# Side-chain preferences of an antibody Fv against a SWIM-type domain-containing protein

The target is a SWIM-type domain-containing protein from unclassified Chloroflexota, and its sequence here may represent a single domain. The site centres on a short helix and the loop that follows it, which together present aromatic side chains, backbone carbonyls and a glutamate.

Target sequence: MNSSLYGKIEKAKRYQEEPGRIHFQTAQVEFRGNHDNYTVTLKDSNWHCTCHTFATGFETCSHVMAMQRILHDMLDEDSRSQHVELVADKQVPALS

Starting Fv: VH: EVQLVESGGGLVQPGKSLKLSCEASGFIFKRSGMHWVRQAPGRGLESVAYIKSNGDTIKYADAVKGRFTVSRDNAKNLLFLQMNILKSEDTAMYYCARFTELRSYWGQGTMVTVSS VL: DIQMTQSPSSLPASLGDRVTINCQASQDISEYLNWYQQKPGKAPKLLIYYADVLADGVPSRFSGSGSGRDSSFTISSLESEDIGSYYCQQYHGLGWTFGPGTKLEIK

This is the structural model for those sequences.
């Protein structure tokens, strides 16, 4: 193992190119919307958002879908594609 | 394709119980909230129950609260409606339904007739 | 539960007519209101969501408007395939409720 700071930086750069090594178990973010800020969370492969679309029982929203696209390679299969809206069926890009 | 198939309807006397089932396919059932909606013959649509994807949040129509219980088995893709203390007013076609913001998906329904 | 009413309950109309159906909620529901069309023996079909947004594939002769407690649904020029029952439905929270329906008929 390289113990120098320089070796740690080089390894970090190498890891940056391999997002598949990373696996989000949980996440909580503030998502800035047009009129309000929302909290988007991931826990146990389940997404939640404090927005109204989510509160009315649809269990997904544009904020969750955006997070799924941004984090795609760092999510397990269950976290990537919950509650997909049908317009975006099997043609949804892996990265937005 | 999304498919919802209800079963368990029939003729039953007032005060008795009946359990409806809905078998789902063509979507990720364990990630979808589900609904029961009923329609009495010649009448309008009425929401009966809602259950969240993981089962931790449930809502009932006032008319059925305390008498009906919605549940789900995510391993088997099954949605259930246990109907207790049935009344003649409960006579209806019962639909299993899934809603997204852009679409609604309905089964063919199962008929429940409550008659003395 | 949020009570929904619709007027009229039955609407005879001629082909080419402009048809308007009104819906009223017992409390403020903002724009969280859908309109459905149901033909005999068929499942309901979503026509309009969020009070005024046409669902995919719905003809432009259909429109909706409203906010708060009052909403309306309009067919600009009635066609024969538009015959059926129409329901408003609020989704302001988890306790969704439908209006009693309006039966649209050719007179």
């Amino acid at each position: 193992m390289n113990s120098s700071l320089y070796g740690k930086i080089e390894k970090a750069k190498r890891y940056q190119e391999e997002p598949g090594r990373i696996h989000f178990q949980t996440a909580q973010v503030e998502f800035r919307g047009n009129h309000d800020n929302y909290t988007v969370t991931l826990k146990d492969s389940n997404w939640h958002c404090t927005c109204h679309t989510f509160a009315t029982g649809f269990e997904t929203c544009s904020h969750v879908m955006a997070m799924q696209r941004i984090l795609h390679d760092m999510l397990d299969e269950d976290s990537r594609s919950q509650h997909v809206e049908l317009v975006a069926d099997k043609q949804v890009p892996a990265l937005s | 394709e999304v498919q919802l198939v209800e079963s368990g309807g029939g003729l039953v006397q007032p005060g008795k119980s009946l359990k409806l089932s809905c078998e789902a396919s063509g979507f990720i059932f364990k990630r979808s909230g589900m609904h029961w909606v009923r329609q009495a013959p010649g009448r309008g649509l009425e929401s009966v129950a809602y259950i969240k994807s993981n089962g931790d949040t449930i809502k009932y129509a006032d008319a059925v609260k305390g008498r009906f219980t919605v549940s789900r088995d995510n391993a088997k893709n099954l949605l259930f409606l246990q109907m207790n203390i049935l009344k003649s007013e409960d006579t209806a076609m019962y639909y299993c339904a899934r809603f997204t913001e852009l679409r609604s998906y309905w089964g063919q329904g199962t008929m429940v007739t409550v008659s003395s | 539960d949020i009570q929904m009413t619709q007027s009229p309950s039955s609407l005879p109309a001629s082909l080419g007519d402009r048809v308007t159906i009104n819906c009223q909620a017992s409390q403020d529901i903002s724009e969280y209101l859908n309109w459905y069309q149901q033909k005999p023996g068929k499942a309901p079909k979503l026509l309009i969501y969020y009070a005024d947004v046409l669902a995919d594939g719905v003809p432009s002769r259909f429109s909706g408007s409203g906010s708060g407690r009052d909403s309306s649904f309009t067919i600009s020029s009635l066609e024969s395939e538009d015959i059926g029952s129409y329901y408003c439905q609020q989704y302001h929270g988890l306790g969704w409720t439908f209006g009693p329906g309006t039966k649209l008929e050719i007179k």

Numbering is sequential along each chain and follows no antibody scheme. All structures and outcomes are computed, and none has been tested by experiment. Each trial modifies the working design, the best design so far, and is compared with it.

## Trial 1

Heavy-chain p.Ile28Thr + p.Tyr50Ile is disfavored by the calculation. In the starting Fv, Ile28 of CDR-H1 grazes target Ser81, and Tyr50 of CDR-H2 lightly contacts target Gly57 and Glu59. The variant cannot be placed reliably, so the contacts leave the cause open.

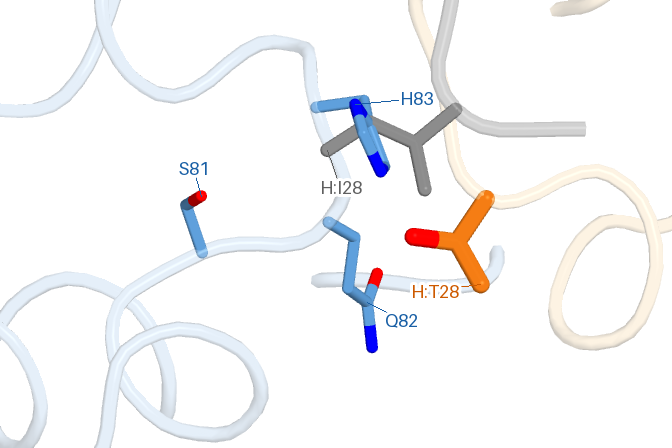
Heavy-chain p.Ile28Thr, with the old side chain in gray, the new one in orange, and target Ser81, Gln82 and His83 in blue. Each close-up shows one of several predicted models, with close polar atoms joined by dashes; some don't hold up in repeat predictions, and the text doesn't count them.

## Trial 2

With heavy-chain p.Gly33Asp + p.Glu101Ile, predicted affinity falls, and no dependable complex emerges. Originally, the Gly33 backbone hydrogen-bonds to target Glu59, while Glu101 in CDR-H3 hydrogen-bonds to target Thr53 and rests against it and Phe58. Aspartate may repel the target's glutamate, and isoleucine cannot form a side-chain hydrogen bond, so either could be responsible.

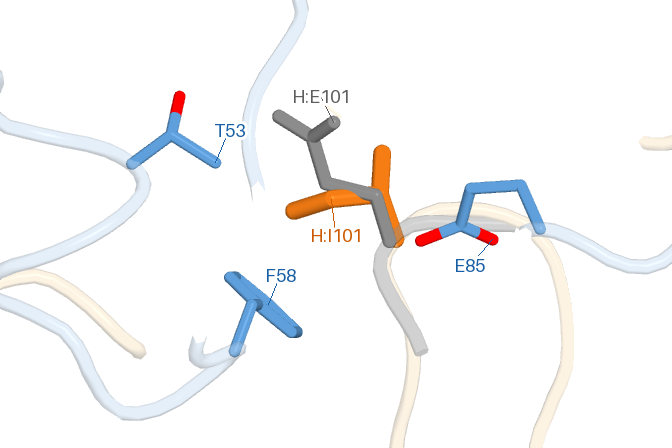
Heavy-chain p.Glu101Ile, laid onto the earlier design's pose, with target Thr53, Phe58 and Glu85.

## Trial 3

Heavy-chain p.Lys52Arg + light-chain p.Gly93Gln is favored by the calculation, and both substitutions enter the working design. Lys52 in CDR-H2 merely lies against target Glu59, whereas arginine forms a salt bridge with it and hydrogen-bonds to the backbone of target Phe54 and Phe58. Light-chain position 93 only brushes target Thr56 before and after. The broad, donor-rich guanidinium group is thus the likelier source of the gain, although it is not tested alone.

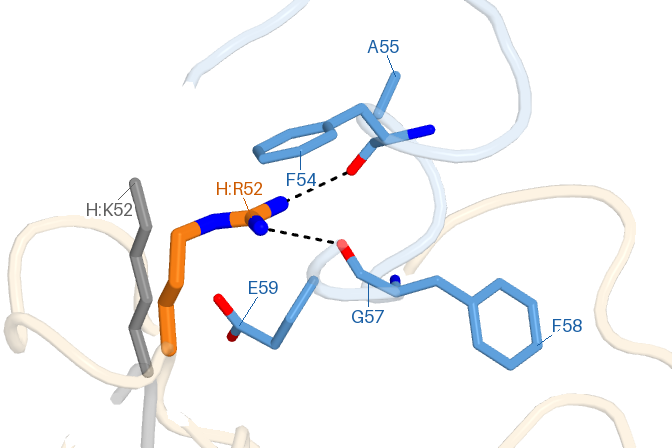
Heavy-chain p.Lys52Arg beside target Phe54, Phe58 and Glu59.

## Trial 4

After heavy-chain p.Arg31Lys + light-chain p.Tyr91His, predicted affinity rises, and the pair is carried forward. In the preceding model, Arg31 of CDR-H1 hydrogen-bonds to the backbone of target Asp78. Lysine keeps that bond and the positive charge while also reaching the backbone of target Ser45. In CDR-L3, histidine preserves tyrosine's contact with target Phe58 using a smaller ring. The two contributions cannot be separated.

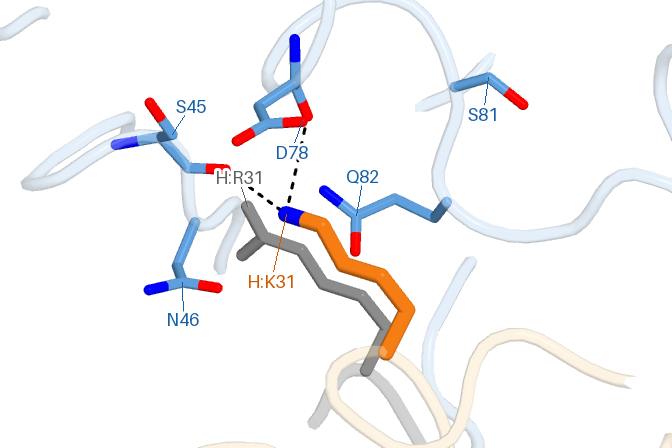
Heavy-chain p.Arg31Lys near target Ser45, Asn46 and Asp78.

## Trial 5

Heavy-chain p.Tyr50Arg + p.Tyr105Leu is disfavored by the calculation. Where Tyr50 leans on target Gly57, arginine hydrogen-bonds to the backbone of target Thr56 and Gly57. In CDR-H3, however, Leu105 gives up tyrosine's hydrogen bond to target Glu85. Other contacts shift too: heavy-chain Lys31 gains a backbone bond to target His83, while heavy-chain Gly33 loses its bond to target Glu59. The losses apparently outweigh the gains.

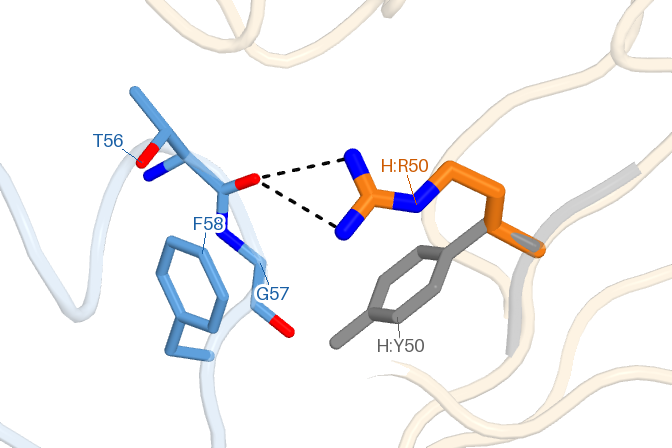
Heavy-chain p.Tyr50Arg, with the old binder laid onto the new pose, beside target Thr56, Gly57 and Phe58.

## Trial 6

Heavy-chain p.Gly33Ser + light-chain p.His92Asn raises predicted affinity and becomes part of the working design. Ser33 retains the backbone bond to target Glu59, fits against that residue and adds a hydrogen bond to the backbone of target Gly57, as does heavy-chain Tyr50. Asn92 in CDR-L3 supplements an existing backbone bond to target His52 with one from its side chain. Both small polar residues seem to extend the bonding network, although light-chain Trp96 loses contact with target Gly57.

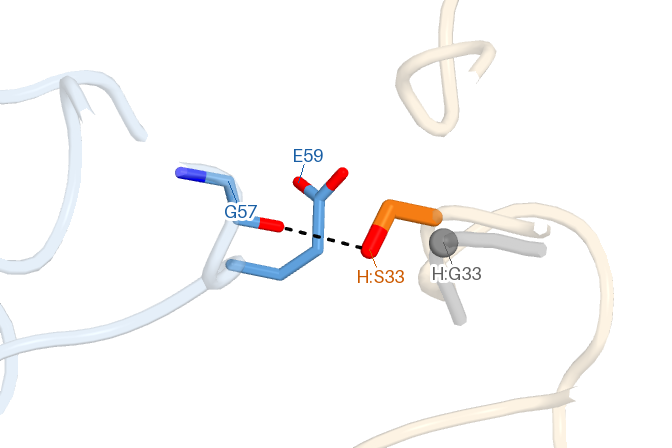
Heavy-chain p.Gly33Ser with target Gly57 and Glu59.

## Trial 7

With heavy-chain p.Arg52Tyr + light-chain p.Tyr32Lys, predicted affinity falls sharply, and the binding orientation becomes uncertain. Tyrosine cannot reproduce the salt bridge from Arg52 to target Glu59 and is unlikely to match its bonds to the target backbone. In CDR-L1, lysine removes the ring that rests on target His52. Both losses may matter.

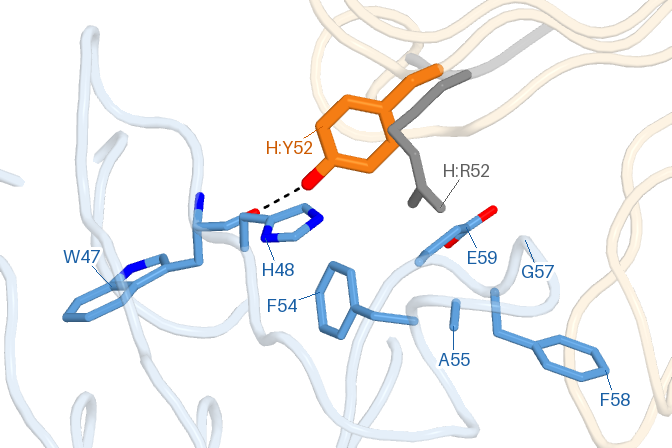
Heavy-chain p.Arg52Tyr among target residues including Phe54, Phe58 and Glu59.

## Trial 8

Heavy-chain p.Asp56Ser + p.Phe99Thr leaves predicted affinity about level and is not adopted. Position 56 in CDR-H2 has no persistent target contact with either side chain, and position 99 in CDR-H3 only skims target Phe58. Such marginal roles fit the outcome, even though heavy-chain Lys31 loses a hydrogen bond to target Asn46.

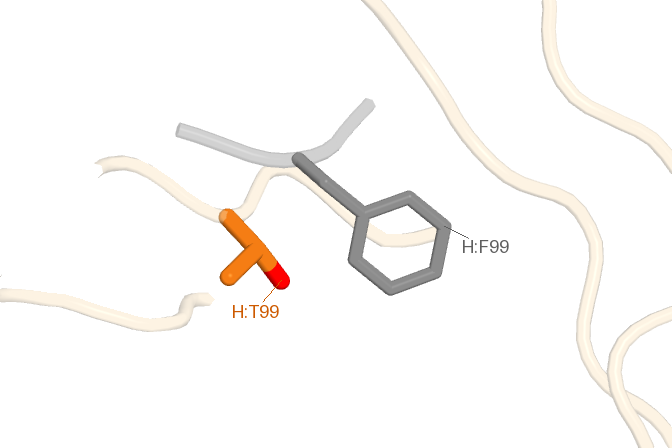
Heavy-chain p.Phe99Thr, with no target residue close enough to draw.

## Trial 9

Heavy-chain p.Ile28Thr + light-chain p.Val53Asn is neither favored nor disfavored by the calculation, so the working design stands. Unlike isoleucine, Thr28 contacts and hydrogen-bonds to target Gln82, while position 53 in CDR-L2 stays disengaged. A peripheral bond may do little more than replace one to water. The tolerance of threonine here points to heavy-chain p.Tyr50Ile as the likelier liability in trial 1.

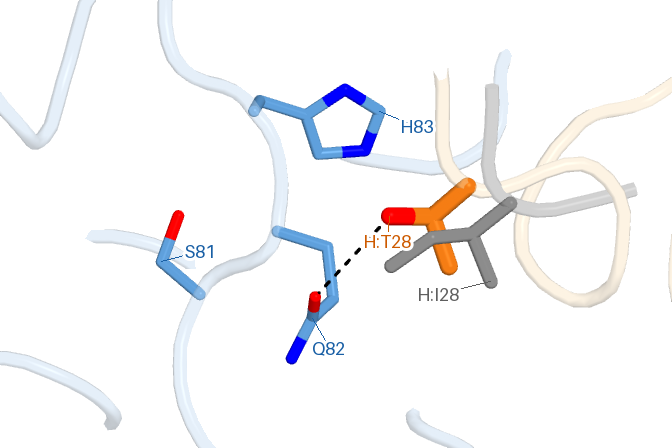
Heavy-chain p.Ile28Thr beside target Ser81, Gln82 and His83.

## Trial 10

Heavy-chain p.Ser33Leu + p.Arg103Phe is strongly disfavored by the calculation and yields no credible complex. Ser33 sits closely against target Gly57 and Glu59, where leucine would remove a hydroxyl and probably crowd the loop. Arg103 in CDR-H3 has no lasting target contact, though replacing it could act indirectly.

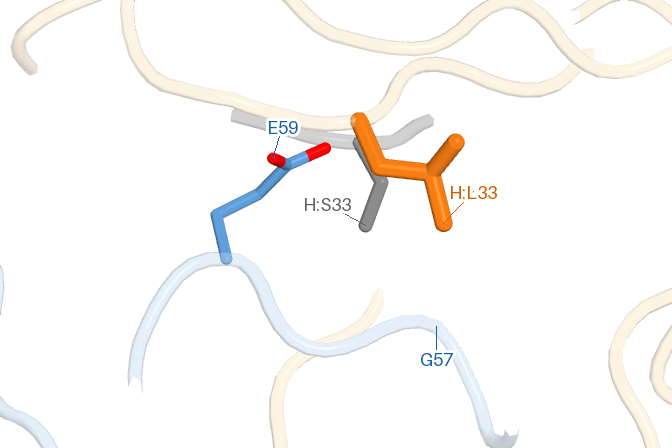
Heavy-chain p.Ser33Leu with target Gly57 and Glu59.

## Trial 11

Light-chain p.His91Gln + p.Trp96Thr produces a large fall in predicted affinity. Gln91 still meets target Phe58, as histidine does. Trp96, however, covers target Thr56 and Phe58 and hydrogen-bonds to the Thr56 backbone, and threonine keeps none of this. Light-chain Asn92 also loses its backbone bond to target His52. The indole, offering both a broad face and a donor, probably anchors CDR-L3.

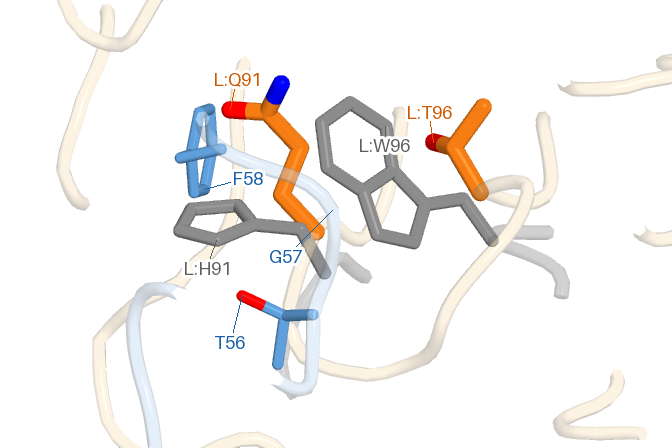
Light-chain p.His91Gln + p.Trp96Thr near target Thr56, Gly57 and Phe58.

## Trial 12

Under heavy-chain p.Ile28Val + p.Asn54Asp, predicted affinity is essentially unchanged, and neither substitution is kept. Val28 picks up a contact with target Gln82, while position 54 in CDR-H2 trades a glancing contact with target Asn46 for one with His48. Both positions appear peripheral.

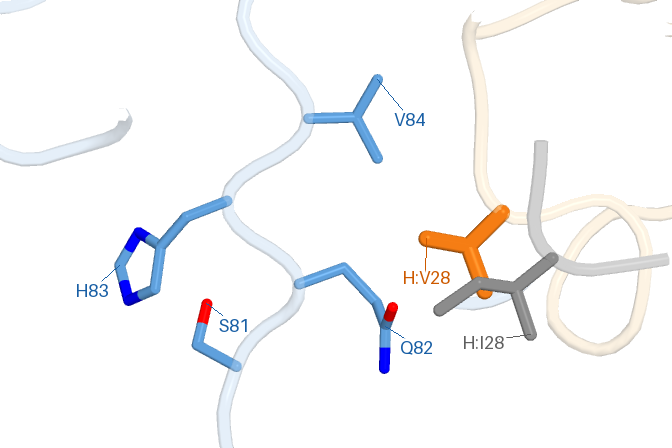
Heavy-chain p.Ile28Val alongside target Ser81 through Val84.

## Trial 13

Heavy-chain p.Ile28Asn + light-chain p.Leu94Ser is heavily disfavored by the calculation. The contacts do not explain this well. Position 28 stays free of steady contact, Ser94 lies against target Thr56 as leucine does, and heavy-chain Ser33 and Ser53 even gain interactions with target Glu59. Since heavy-chain position 28 tolerates threonine and valine, the loss of leucine's nonpolar surface is a plausible but unproven cause.

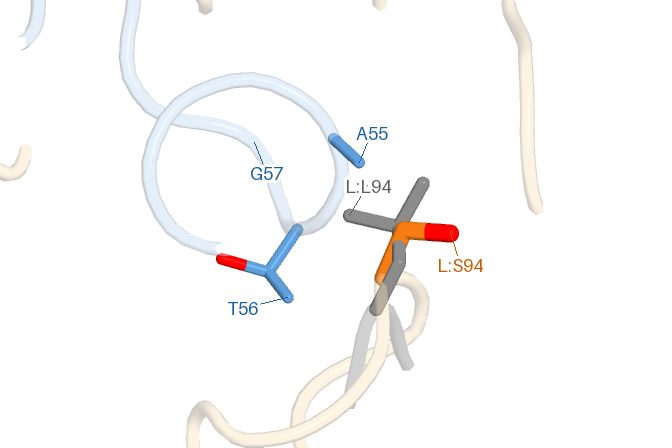
Light-chain p.Leu94Ser with target Ala55, Thr56 and Gly57.

## Trial 14

With heavy-chain p.Arg52Ala + light-chain p.Asp56Thr, predicted affinity falls steeply. Alanine forfeits the salt bridge to target Glu59 and the bonds to the backbone of target Phe54 and Phe58. Heavy-chain Lys31, Ser33 and Tyr50 lose hydrogen bonds as well, suggesting that arginine steadies the surrounding interface. Light-chain Thr56 adds only a faint contact with target Val92.

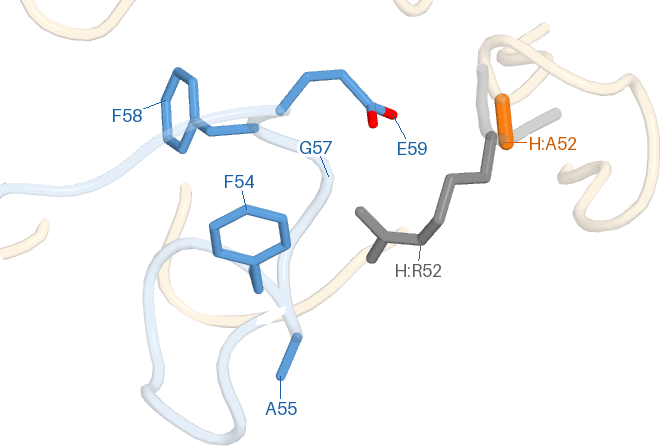
Heavy-chain p.Arg52Ala near target Phe54, Phe58 and Glu59.

## Trial 15

Heavy-chain p.Ser33Leu + p.Thr100Ser is disfavored by the calculation by a wide margin, and the Fv finds no reliable placement. Thr100 in CDR-H3 only grazes target Phe58 and Glu85, and serine is a conservative replacement. Leu33 has now accompanied a large loss with different partners, strengthening the inference that it is too bulky beside target Gly57 and Glu59.

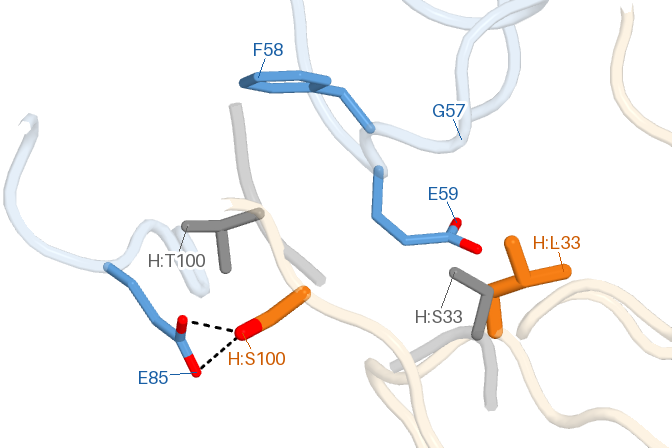
Heavy-chain p.Ser33Leu + p.Thr100Ser with target Gly57, Phe58, Glu59 and Glu85.

## The final design and the target's preferences

The best design is that of trial 6, combining heavy-chain p.Arg31Lys + p.Gly33Ser + p.Lys52Arg with light-chain p.Tyr91His + p.His92Asn + p.Gly93Gln. Its predicted affinity is far above that of the starting Fv, and its interface is modelled with moderate confidence.

Final Fv: VH: EVQLVESGGGLVQPGKSLKLSCEASGFIFKKSSMHWVRQAPGRGLESVAYIRSNGDTIKYADAVKGRFTVSRDNAKNLLFLQMNILKSEDTAMYYCARFTELRSYWGQGTMVTVSS VL: DIQMTQSPSSLPASLGDRVTINCQASQDISEYLNWYQQKPGKAPKLLIYYADVLADGVPSRFSGSGSGRDSSFTISSLESEDIGSYYCQQHNQLGWTFGPGTKLEIK

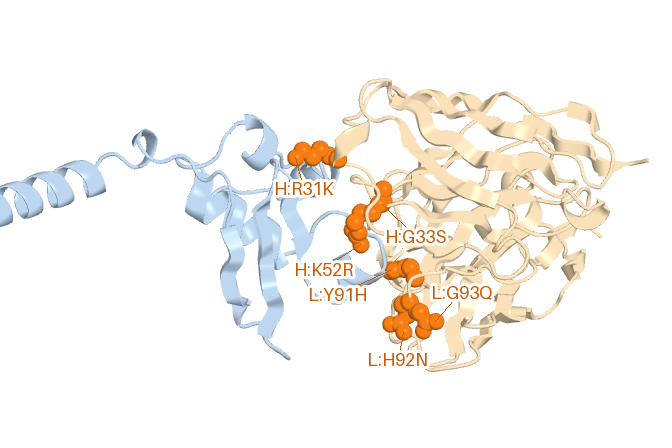
The final complex, with the target in pale blue, the Fv in pale orange and side chains that differ from the start as orange spheres.

The predictions favor a binder that surrounds target His52 through Glu59 with hydrogen bonds and aromatic surface. On the heavy chain, they favor arginine at 52 to engage target Glu59 and the nearby backbone, supported by a small polar serine at 33, tyrosine at 50 and serine at 53. Heavy-chain Lys30 and Lys31 supply positive charge near target Asp78.

On the light chain, the favored arrangement places Trp96 over target Thr56 and Phe58, a ring at 91 against target Phe58, and nonpolar Leu94 against target Thr56. Light-chain Tyr32 and Asn92 engage target His52.

Because the substitutions come in pairs, these individual assignments remain inferences. The predictions argue against bulk or negative charge at heavy-chain 33, replacing heavy-chain Arg52 or Tyr50, and shrinking light-chain Leu94 or Trp96. Added peripheral contacts with target Gln82 bring no evident predicted benefit.